How does a small protein grip a surface that mixes β-strand edges, nonpolar side chains and charged groups? The strand edges need backbone hydrogen bonds, the nonpolar groups need shelter from water, and the charges need partners or room to stay solvated. A DUF1349 domain-containing protein from Nonomuraea poses this problem to a 66-residue minibinder. Every structure and binding effect here is computed, and none is measured.

The target sequence is: MLSWSTQNAELFRDTNTASVLLRDAPEGDYTVEAKLRFAPAQGNQQAGILLYENDDRYFKLAHSALPLSRGDGAVLRTSEFAKEGERPTTTPPVSDANGAMFGGPAAETMWLRLSYHHDTANDESEVRAATSGDGEHWVRNGVWTLPAKDPLRIGLFSMNTAGAVAGFDYVRTYRH

The starting binder is: GEVILFESNGSGMHNIEPLPPTIDKKGYIVFRYKVEEFLLILKAENEKEAEKTRKIAEEILEELRR

Modelled complex:
């Protein structure tokens, strides 16, 4: 098992200090799947997989501890499927390419999938997320797109409030 | 076809090579380590944070070796 503790570091908008493990993706369309063991308990602790161009352009699928608005340290464990894209320069800056979808139960053992497709008609990276609590039955977590630019790499991450250990049993790809 | 990028076999990640730090277009100091077939990347916001970031990287690498 690859064990990787969360650190007090973040990958979001103007804060880009989180550690990531990256490698080249296969050519063409593919799915990346990871088996993750992770029990986040403090706000914003999260771990999972990325399709990553740079810290301003990526797709993220995580098991996340989402802070509840009550402010007492309570969290909701959830699947989080998010993207960040480079936004137009404005004053103040507005990120119109960022988005997050939350949903589905989050188990301490989870399977995470990101499926990549290059939509040639619109010149976009199209990414579909799925999660499973048993490795057999899959919840569809949604679809994000970004304009295609540089190649995406496959990434792993473990970030935000220090003290939770992410365990990756495997990371696999298959081409379509 | 399936390609295995990583599969646990009871051994940690052992083939680790530090690379020279670089500075990215935002001014972050970028620490990089080849770790088996992966590249570990961490960023420090500035030189004041660089030593702390290097120490965090060493802690992560120690954990990955287990």
């Amino acid at each position: 098992m690859l064990s990787w503790s969360t650190q007090n570091a973040e990958l979001f908008r103007d804060t880009n200090t989180a550690s990531v493990l990256l490698r080249d993706a296969p050519e063409g369309d593919y799915t990346v799947e990871a088996k993750l063991r992770f029990a986040p308990a403090q706000g914003n602790q999260q771990a999972g997989i990325l399709l990553y161009e740079n810290d301003d352009r990526y797709f993220k699928l995580a098991h996340s501890a989402l802070p509840l608005s009550r402010g007492d340290g309570a969290v909701l464990r959830t699947s989080e499927f998010a993207k960040e894209g480079e936004r137009p320069t404005t004053t103040p800056p507005v990120s119109d390419a960022n988005g997050a979808m939350f949903g589905g139960p989050a188990a301490e053992t989870m399977w995470l999938r990101l499926s990549y497709h290059h939509d040639t008609a619109n010149d976009e990276s199209e990414v579909r997320a799925a999660t499973s609590g048993d490795g057999e039955h899959w919840v569809r977590n949604g679809v994000w797109t970004l304009p295609a630019k540089d190649p995406l790499r496959i990434g792993l991450f473990s970030m935000n409030t220090a003290g939770a250990v992410a365990g990756f049993d495997y990371v696999r790809t298959y081409r379509h | 076809g399936e390609v295995i990028l990583f599969e646990s076999n009871g051994s940690g990640m052992h083939n680790i090579e530090p690379l020279p730090p670089t500075i990215d277009k935002k001014g972050y100091i970028v620490f990089r380590y080849k770790v088996e077939e992966f590249l570990l990347i961490l960023k420090a916001e500035n030189e004041k944070e660089a030593e702390k970031t290097r120490k965090i990287a060493e802690e992560i690498l120690e954990e990955l070796r287990r």

At the start, binder strand 1 pairs with the target strand running from D169 to R175, binder strand 5 pairs with target V20 and L22, and the binder's helix rests against target W4. Each candidate adds binder mutations to the reference, the best design so far, and is compared with it.

Is the F6→W/E45→K candidate predicted to retain, exceed or fall short of the starting design's binding?

It exceeds it and becomes the reference. In strand 1, W6 keeps the phenylalanine's contacts with target M1, L2, D169, Y170 and V171, and also reaches F168. In a loop, K45 gives up the glutamate's contact with target T17. The larger ring plausibly buries more nonpolar surface, though neither mutation is tested alone.

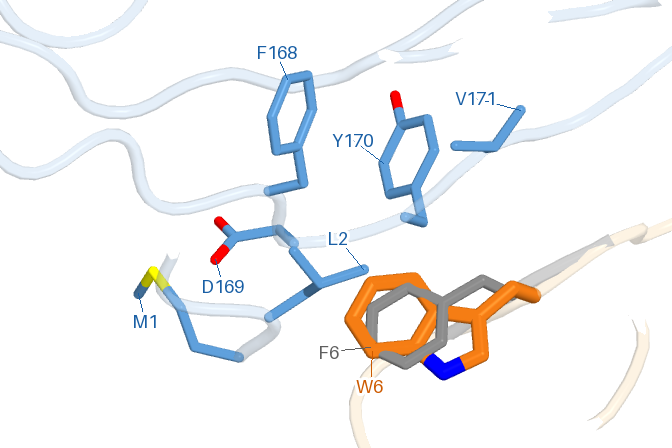
Binder F6→W, old side chain gray and new orange, with target M1, L2 and F168 to V171 in blue. Only one of the repeated predictions is pictured each time, with dashes for its possible hydrogen bonds; a bond that most other predictions lack is treated as absent in the text.

Is V3→E/H14→K harmful or helpful to the modelled complex?

Helpful, and both mutations are carried forward. Strand 1 slides along its partner: position 3 moves its backbone hydrogen bond from target T173 to R175, while binder L5 now pairs with T173 and meets target P26. Loop position 14 has no lasting target contact before or after. Glutamate may suit this arginine-rich edge, although E3 forms no salt bridge.

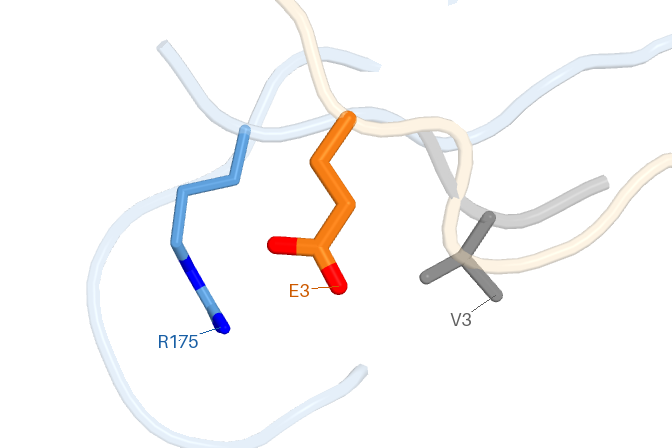
V3→E beside target R175, with the old binder laid onto the new pose.

How does L5→F/E37→Q/E63→R affect the computed thermodynamic favourability of binding?

It goes down sharply. Where L5 nestles against target P26, T173, Y174 and R175, F5 only grazes R172 and T173, and the strand's backbone pairing shifts. On the helix, R63 keeps a hydrogen bond to target S5 but loses the one to its backbone. Position 37 stays peripheral. The disturbed strand is a likely cause.

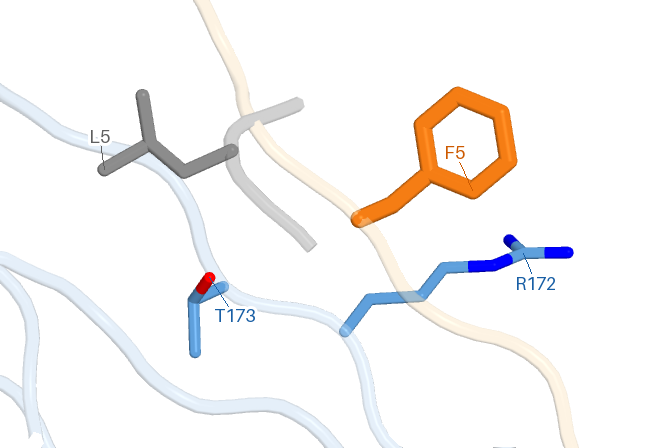
L5→F near target R172 and T173, with the old binder overlaid.

Does L5→S/W6→L/K43→T match, beat or trail the reference in predicted binding?

It trails far behind. S5 loses leucine's packing, L6 loses tryptophan's packing against target R23 and V171, and neither keeps its backbone bond to T173. In strand 5, T43 gives up the salt bridge to target D55. Both nonpolar burial and charge pairing probably suffer.

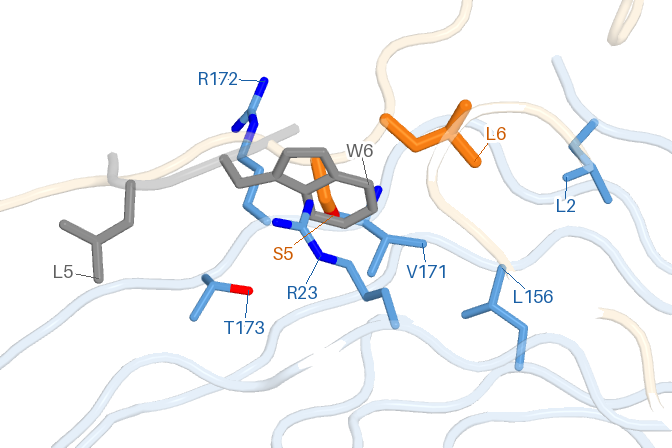
W6→L and L5→S near target R23, V171, R172 and T173, with the old binder overlaid.

Is E3→T/P20→E expected to harm or help the complex?

Neither; it is roughly neutral, and the reference stays. T3 bonds to the backbone of target T173 instead of R175, and binder G1 takes up R175, as in the starting design. Loop position 20 stays clear of the target. Strand 1 apparently has more than one workable alignment.

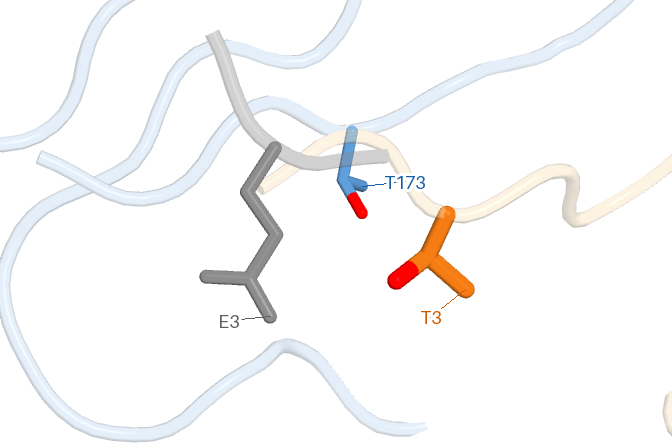
E3→T beside target T173, with the old binder overlaid.

What does F38→L/I60→V do to the predicted favourability of binding?

It lowers it. L38 in strand 5 still lies against target L21 and R23, and V60 in the helix still meets target W4 and Q7, while strand 1 slips toward its starting alignment. The unchanged partners do not explain the loss, though smaller side chains may cover them less fully.

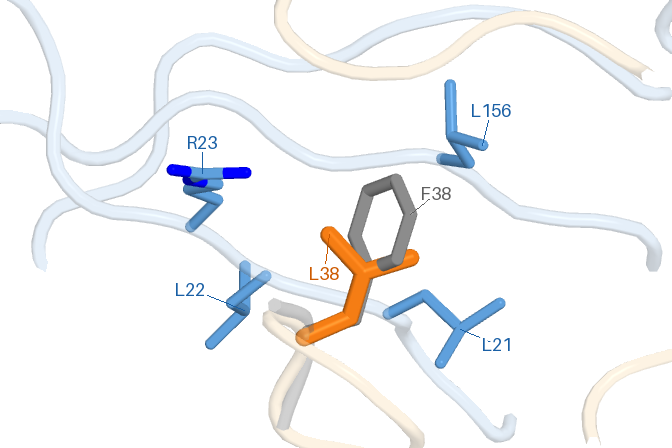
F38→L among target L21, L22, R23 and L156.

Does L5→F/I60→S retain, exceed or fall short of the reference's modelled binding?

It falls far short. F5 finds packing against target R23, P26, I154 and T173, but loses leucine's backbone bond to T173 and its contacts with Y174 and R175. S60 replaces packing against target W4 and Q7 with a hydrogen bond to W4, probably poor compensation for uncovering an aromatic ring.

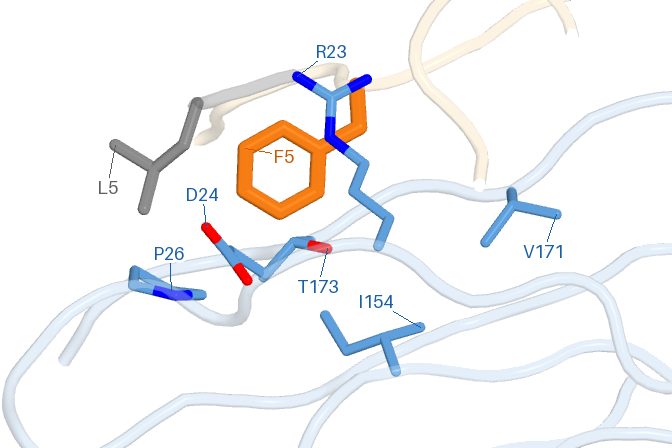
L5→F near target R23, P26, I154 and T173, with the old binder overlaid.

Is G10→I/I60→V/L64→S harmful or helpful to the predicted complex?

Very harmful. The loop glycine hardly reaches the target, whereas I10 bonds to the backbone of target M1 and L2 and rests against L2. On the helix, however, V60 loses target Q7, and S64 gives up leucine's packing with target L2 and L21. The helix's losses seem to outweigh the new loop contacts.

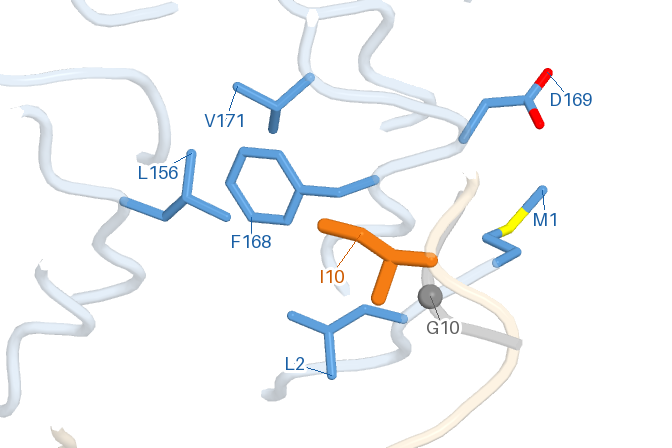
G10→I among target M1, L2, L156, F168, D169 and V171.

How does the computed favourability of binding respond to E3→K/E7→R/K43→D?

It drops steeply. K3 leaves the backbone of target R175 for T173 and sits near the positive R23. R7 loses the salt bridge to target R172 and lies against Y170. D43 faces target D55 with a like charge where lysine had an opposite one. Each reversal plausibly works against the target's charge pattern.

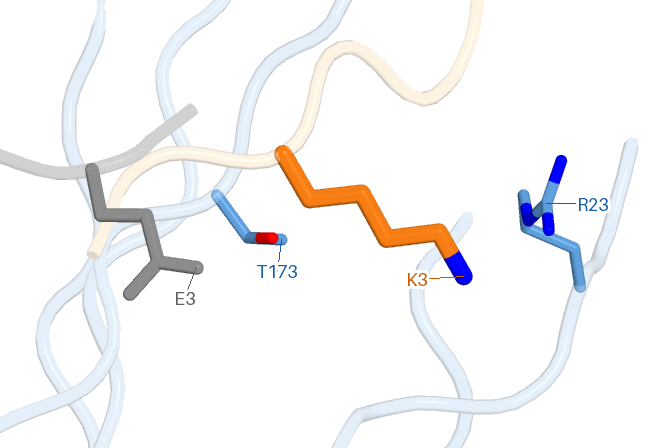
E3→K near target R23 and T173, with the old binder overlaid.

Is L39→F/L42→A predicted to bind as well as the reference, better or worse?

Worse. Both positions lie in strand 5. F39 keeps leucine's backbone bond to target L22 and adds no packing, while A42 only brushes target S19, which L42 covers. That lost contact may matter, as may an accompanying shift in strand 1.

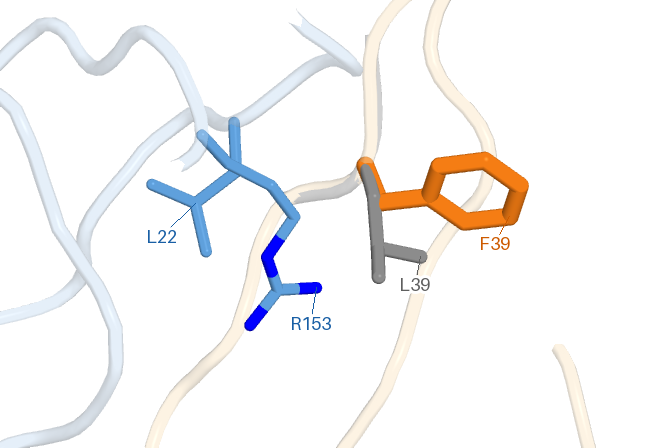
L39→F beside target L22 and R153.

Does E7→Q/F38→V hurt or help the modelled complex?

It hurts greatly. Glutamine has about the size of glutamate but no charge, and the salt bridge to target R172 disappears. V38 still touches target L21 but no longer reaches R23. A new salt bridge from binder E37 to target R23 is evidently too little to compensate.

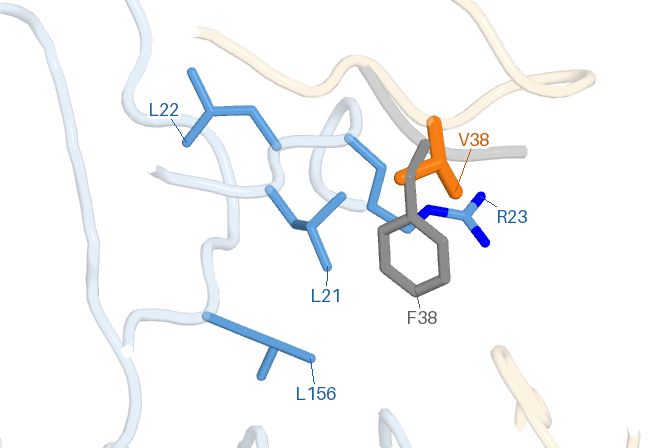
F38→V among target L21, L22, R23 and L156.

How is the predicted favourability of binding affected by S11→R/L40→A/I56→E?

It goes down. A40 in strand 5 loses leucine's packing with target L21, and binder E63 loses its packing with target S3 and W4. R11 gives up a faint loop contact with target M1, while E56 on the helix draws closer to target Q7. The space left at position 40 is a plausible cause.

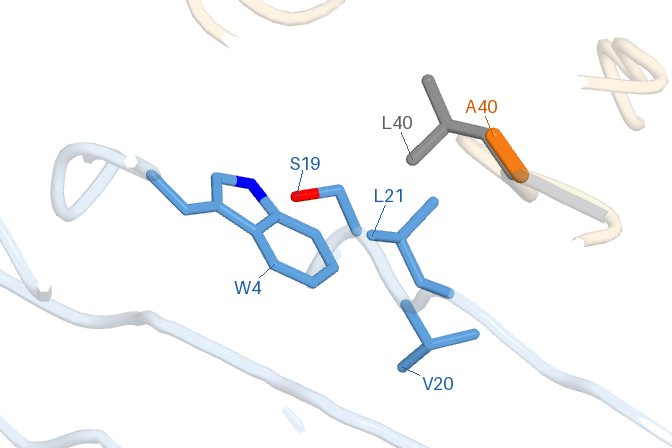
L40→A near target W4, S19, V20 and L21.

Does K26→N/F38→N/I60→V keep, surpass or fall below the reference's computed binding?

It falls below it. N26 loses the loop's salt bridge to target D56. N38 keeps target L21 but loses R23, setting a polar amide against a nonpolar neighbour. V60 keeps the same partners as isoleucine. Any of these changes could contribute.

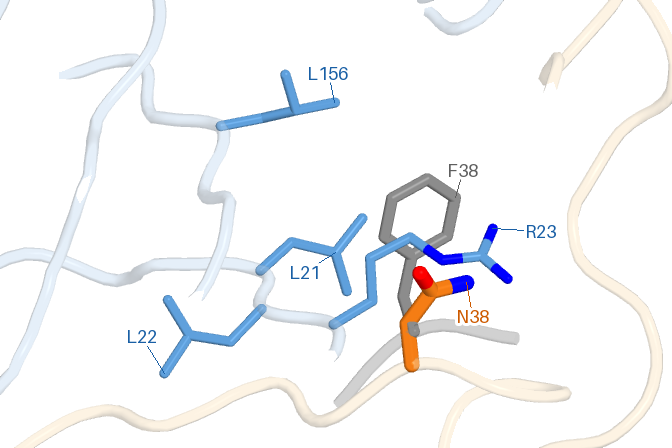
F38→N among target L21, L22, R23 and L156.

Is L40→V/E63→M predicted to be harmful or helpful to the complex?

Harmful, by a wide margin. V40 still meets target L21. M63 lies against target W4, S5 and V165 but lacks glutamate's hydrogen bonds to S5, and strand 1 slides back toward its starting alignment. These changes may contribute, but they do not clearly explain so large a drop.

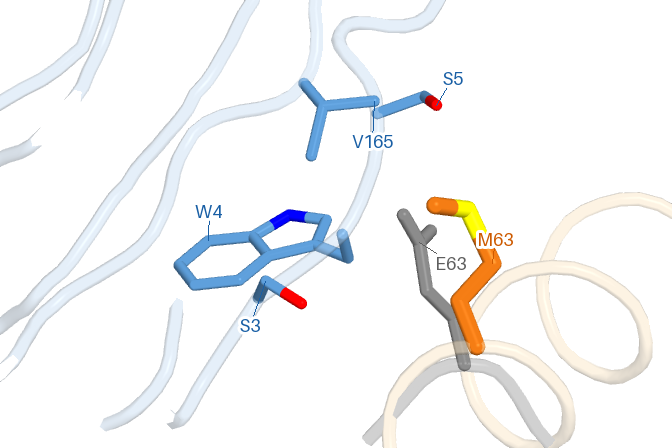
E63→M with target S3, W4, S5 and V165.

What happens to the modelled favourability of binding with L5→K/W6→Q/L40→Y?

It declines. K5 only skims target T173 and Y174, and Q6 keeps its backbone bond to T173 but loses tryptophan's packing. Y40 extends beyond target L21 to W4 and S19, hydrogen bonding to the latter. The polar replacements in strand 1 probably cost more than this ring adds.

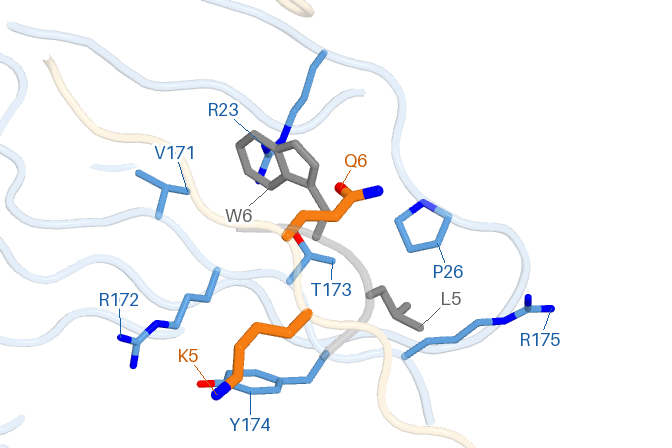
L5→K and W6→Q near target R23, P26 and V171 to R175.

Is L5→V/L40→F expected to retain, exceed or fall short of the reference's binding?

It roughly retains it, so the reference is unchanged. Of leucine's packing partners, V5 keeps only target T173, while F40 adds target W4 and S19 to L21. A loss and a gain may cancel, or both mutations may simply be tolerated.

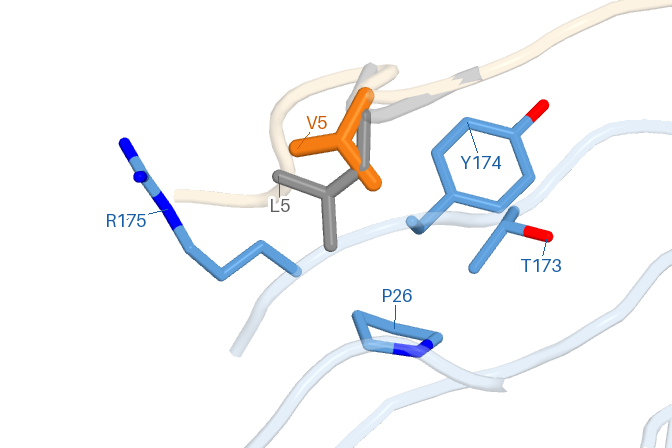
L5→V near target P26, T173, Y174 and R175.

Does E3→L/E7→Y harm or help the computed complex?

It harms it. L3 trades the backbone bond to target R175 for packing with R172 and Y174. Y7 abandons the salt bridge to target R172, touching L2 and pairing with V171 as the strand realigns. The added nonpolar contacts apparently do not replace what the glutamates provide.

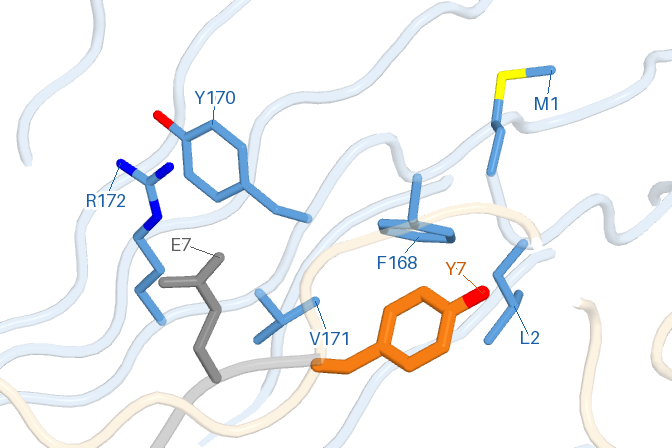
E7→Y near target L2, Y170, V171 and R172.

How does G10→L/P21→I/L64→M change the predicted thermodynamic favourability of binding?

It goes up, and this candidate becomes the reference. Where glycine offers no side chain, L10 reaches a nonpolar cluster of target L2, L156, F168 and V171. M64 preserves leucine's contacts with target L2 and L21, and loop position 21 remains outside the interface. Burial of L10 is the likeliest explanation, though it is not tested alone.

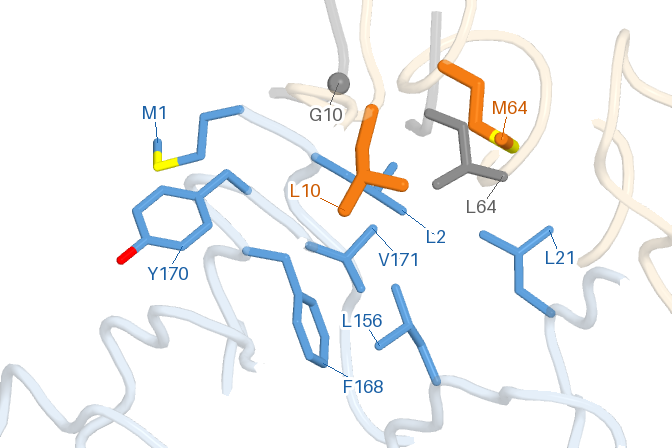
G10→L and L64→M among target L2, L21, L156, F168 and V171.

Which design is best overall?

The one carrying V3→E/F6→W/G10→L/H14→K/P21→I/E45→K/L64→M. It is predicted to bind far better than the starting design, and its interface is modelled with confidence.

Its sequence is: GEEILWESNLSGMKNIEPLPITIDKKGYIVFRYKVEEFLLILKAKNEKEAEKTRKIAEEILEEMRR

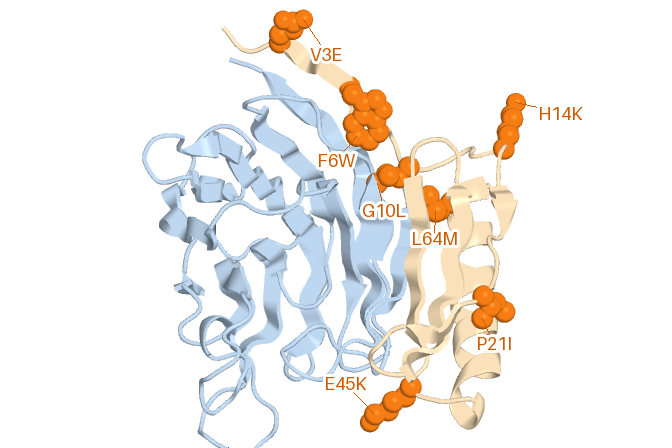
The whole complex, target pale blue and binder pale orange, with side chains that differ from the start as orange spheres.

What does this target want from a binder?

The predictions favour backbone pairing along two edges: binder strand 1 with target V171, T173 and R175, and strand 5 with target V20 and L22. Around these they favour nonpolar side chains: leucine at binder position 5 against target P26 and Y174, tryptophan at 6 against R23 and V171, leucine at 10 in the cluster around F168, and phenylalanine at 38 across L21 and R23. Leucine, or perhaps phenylalanine, suits binder position 40, and leucine suits 42. On the helix, isoleucine at 60 covers target W4, and leucine or methionine at 64 covers target L2 and L21. The favoured charges are complementary, with binder E2 and E7 facing target R113 and R172, and binder K26 and K43 facing target D56 and D55.

Candidates fare worse in the predictions when they remove or reverse the charges at binder positions 7, 26 or 43, shrink the side chains at 38, 40, 42, 60 or 64, replace E63, or put phenylalanine or a polar residue at 5. Because every candidate combines mutations, these preferences for individual positions remain inferences.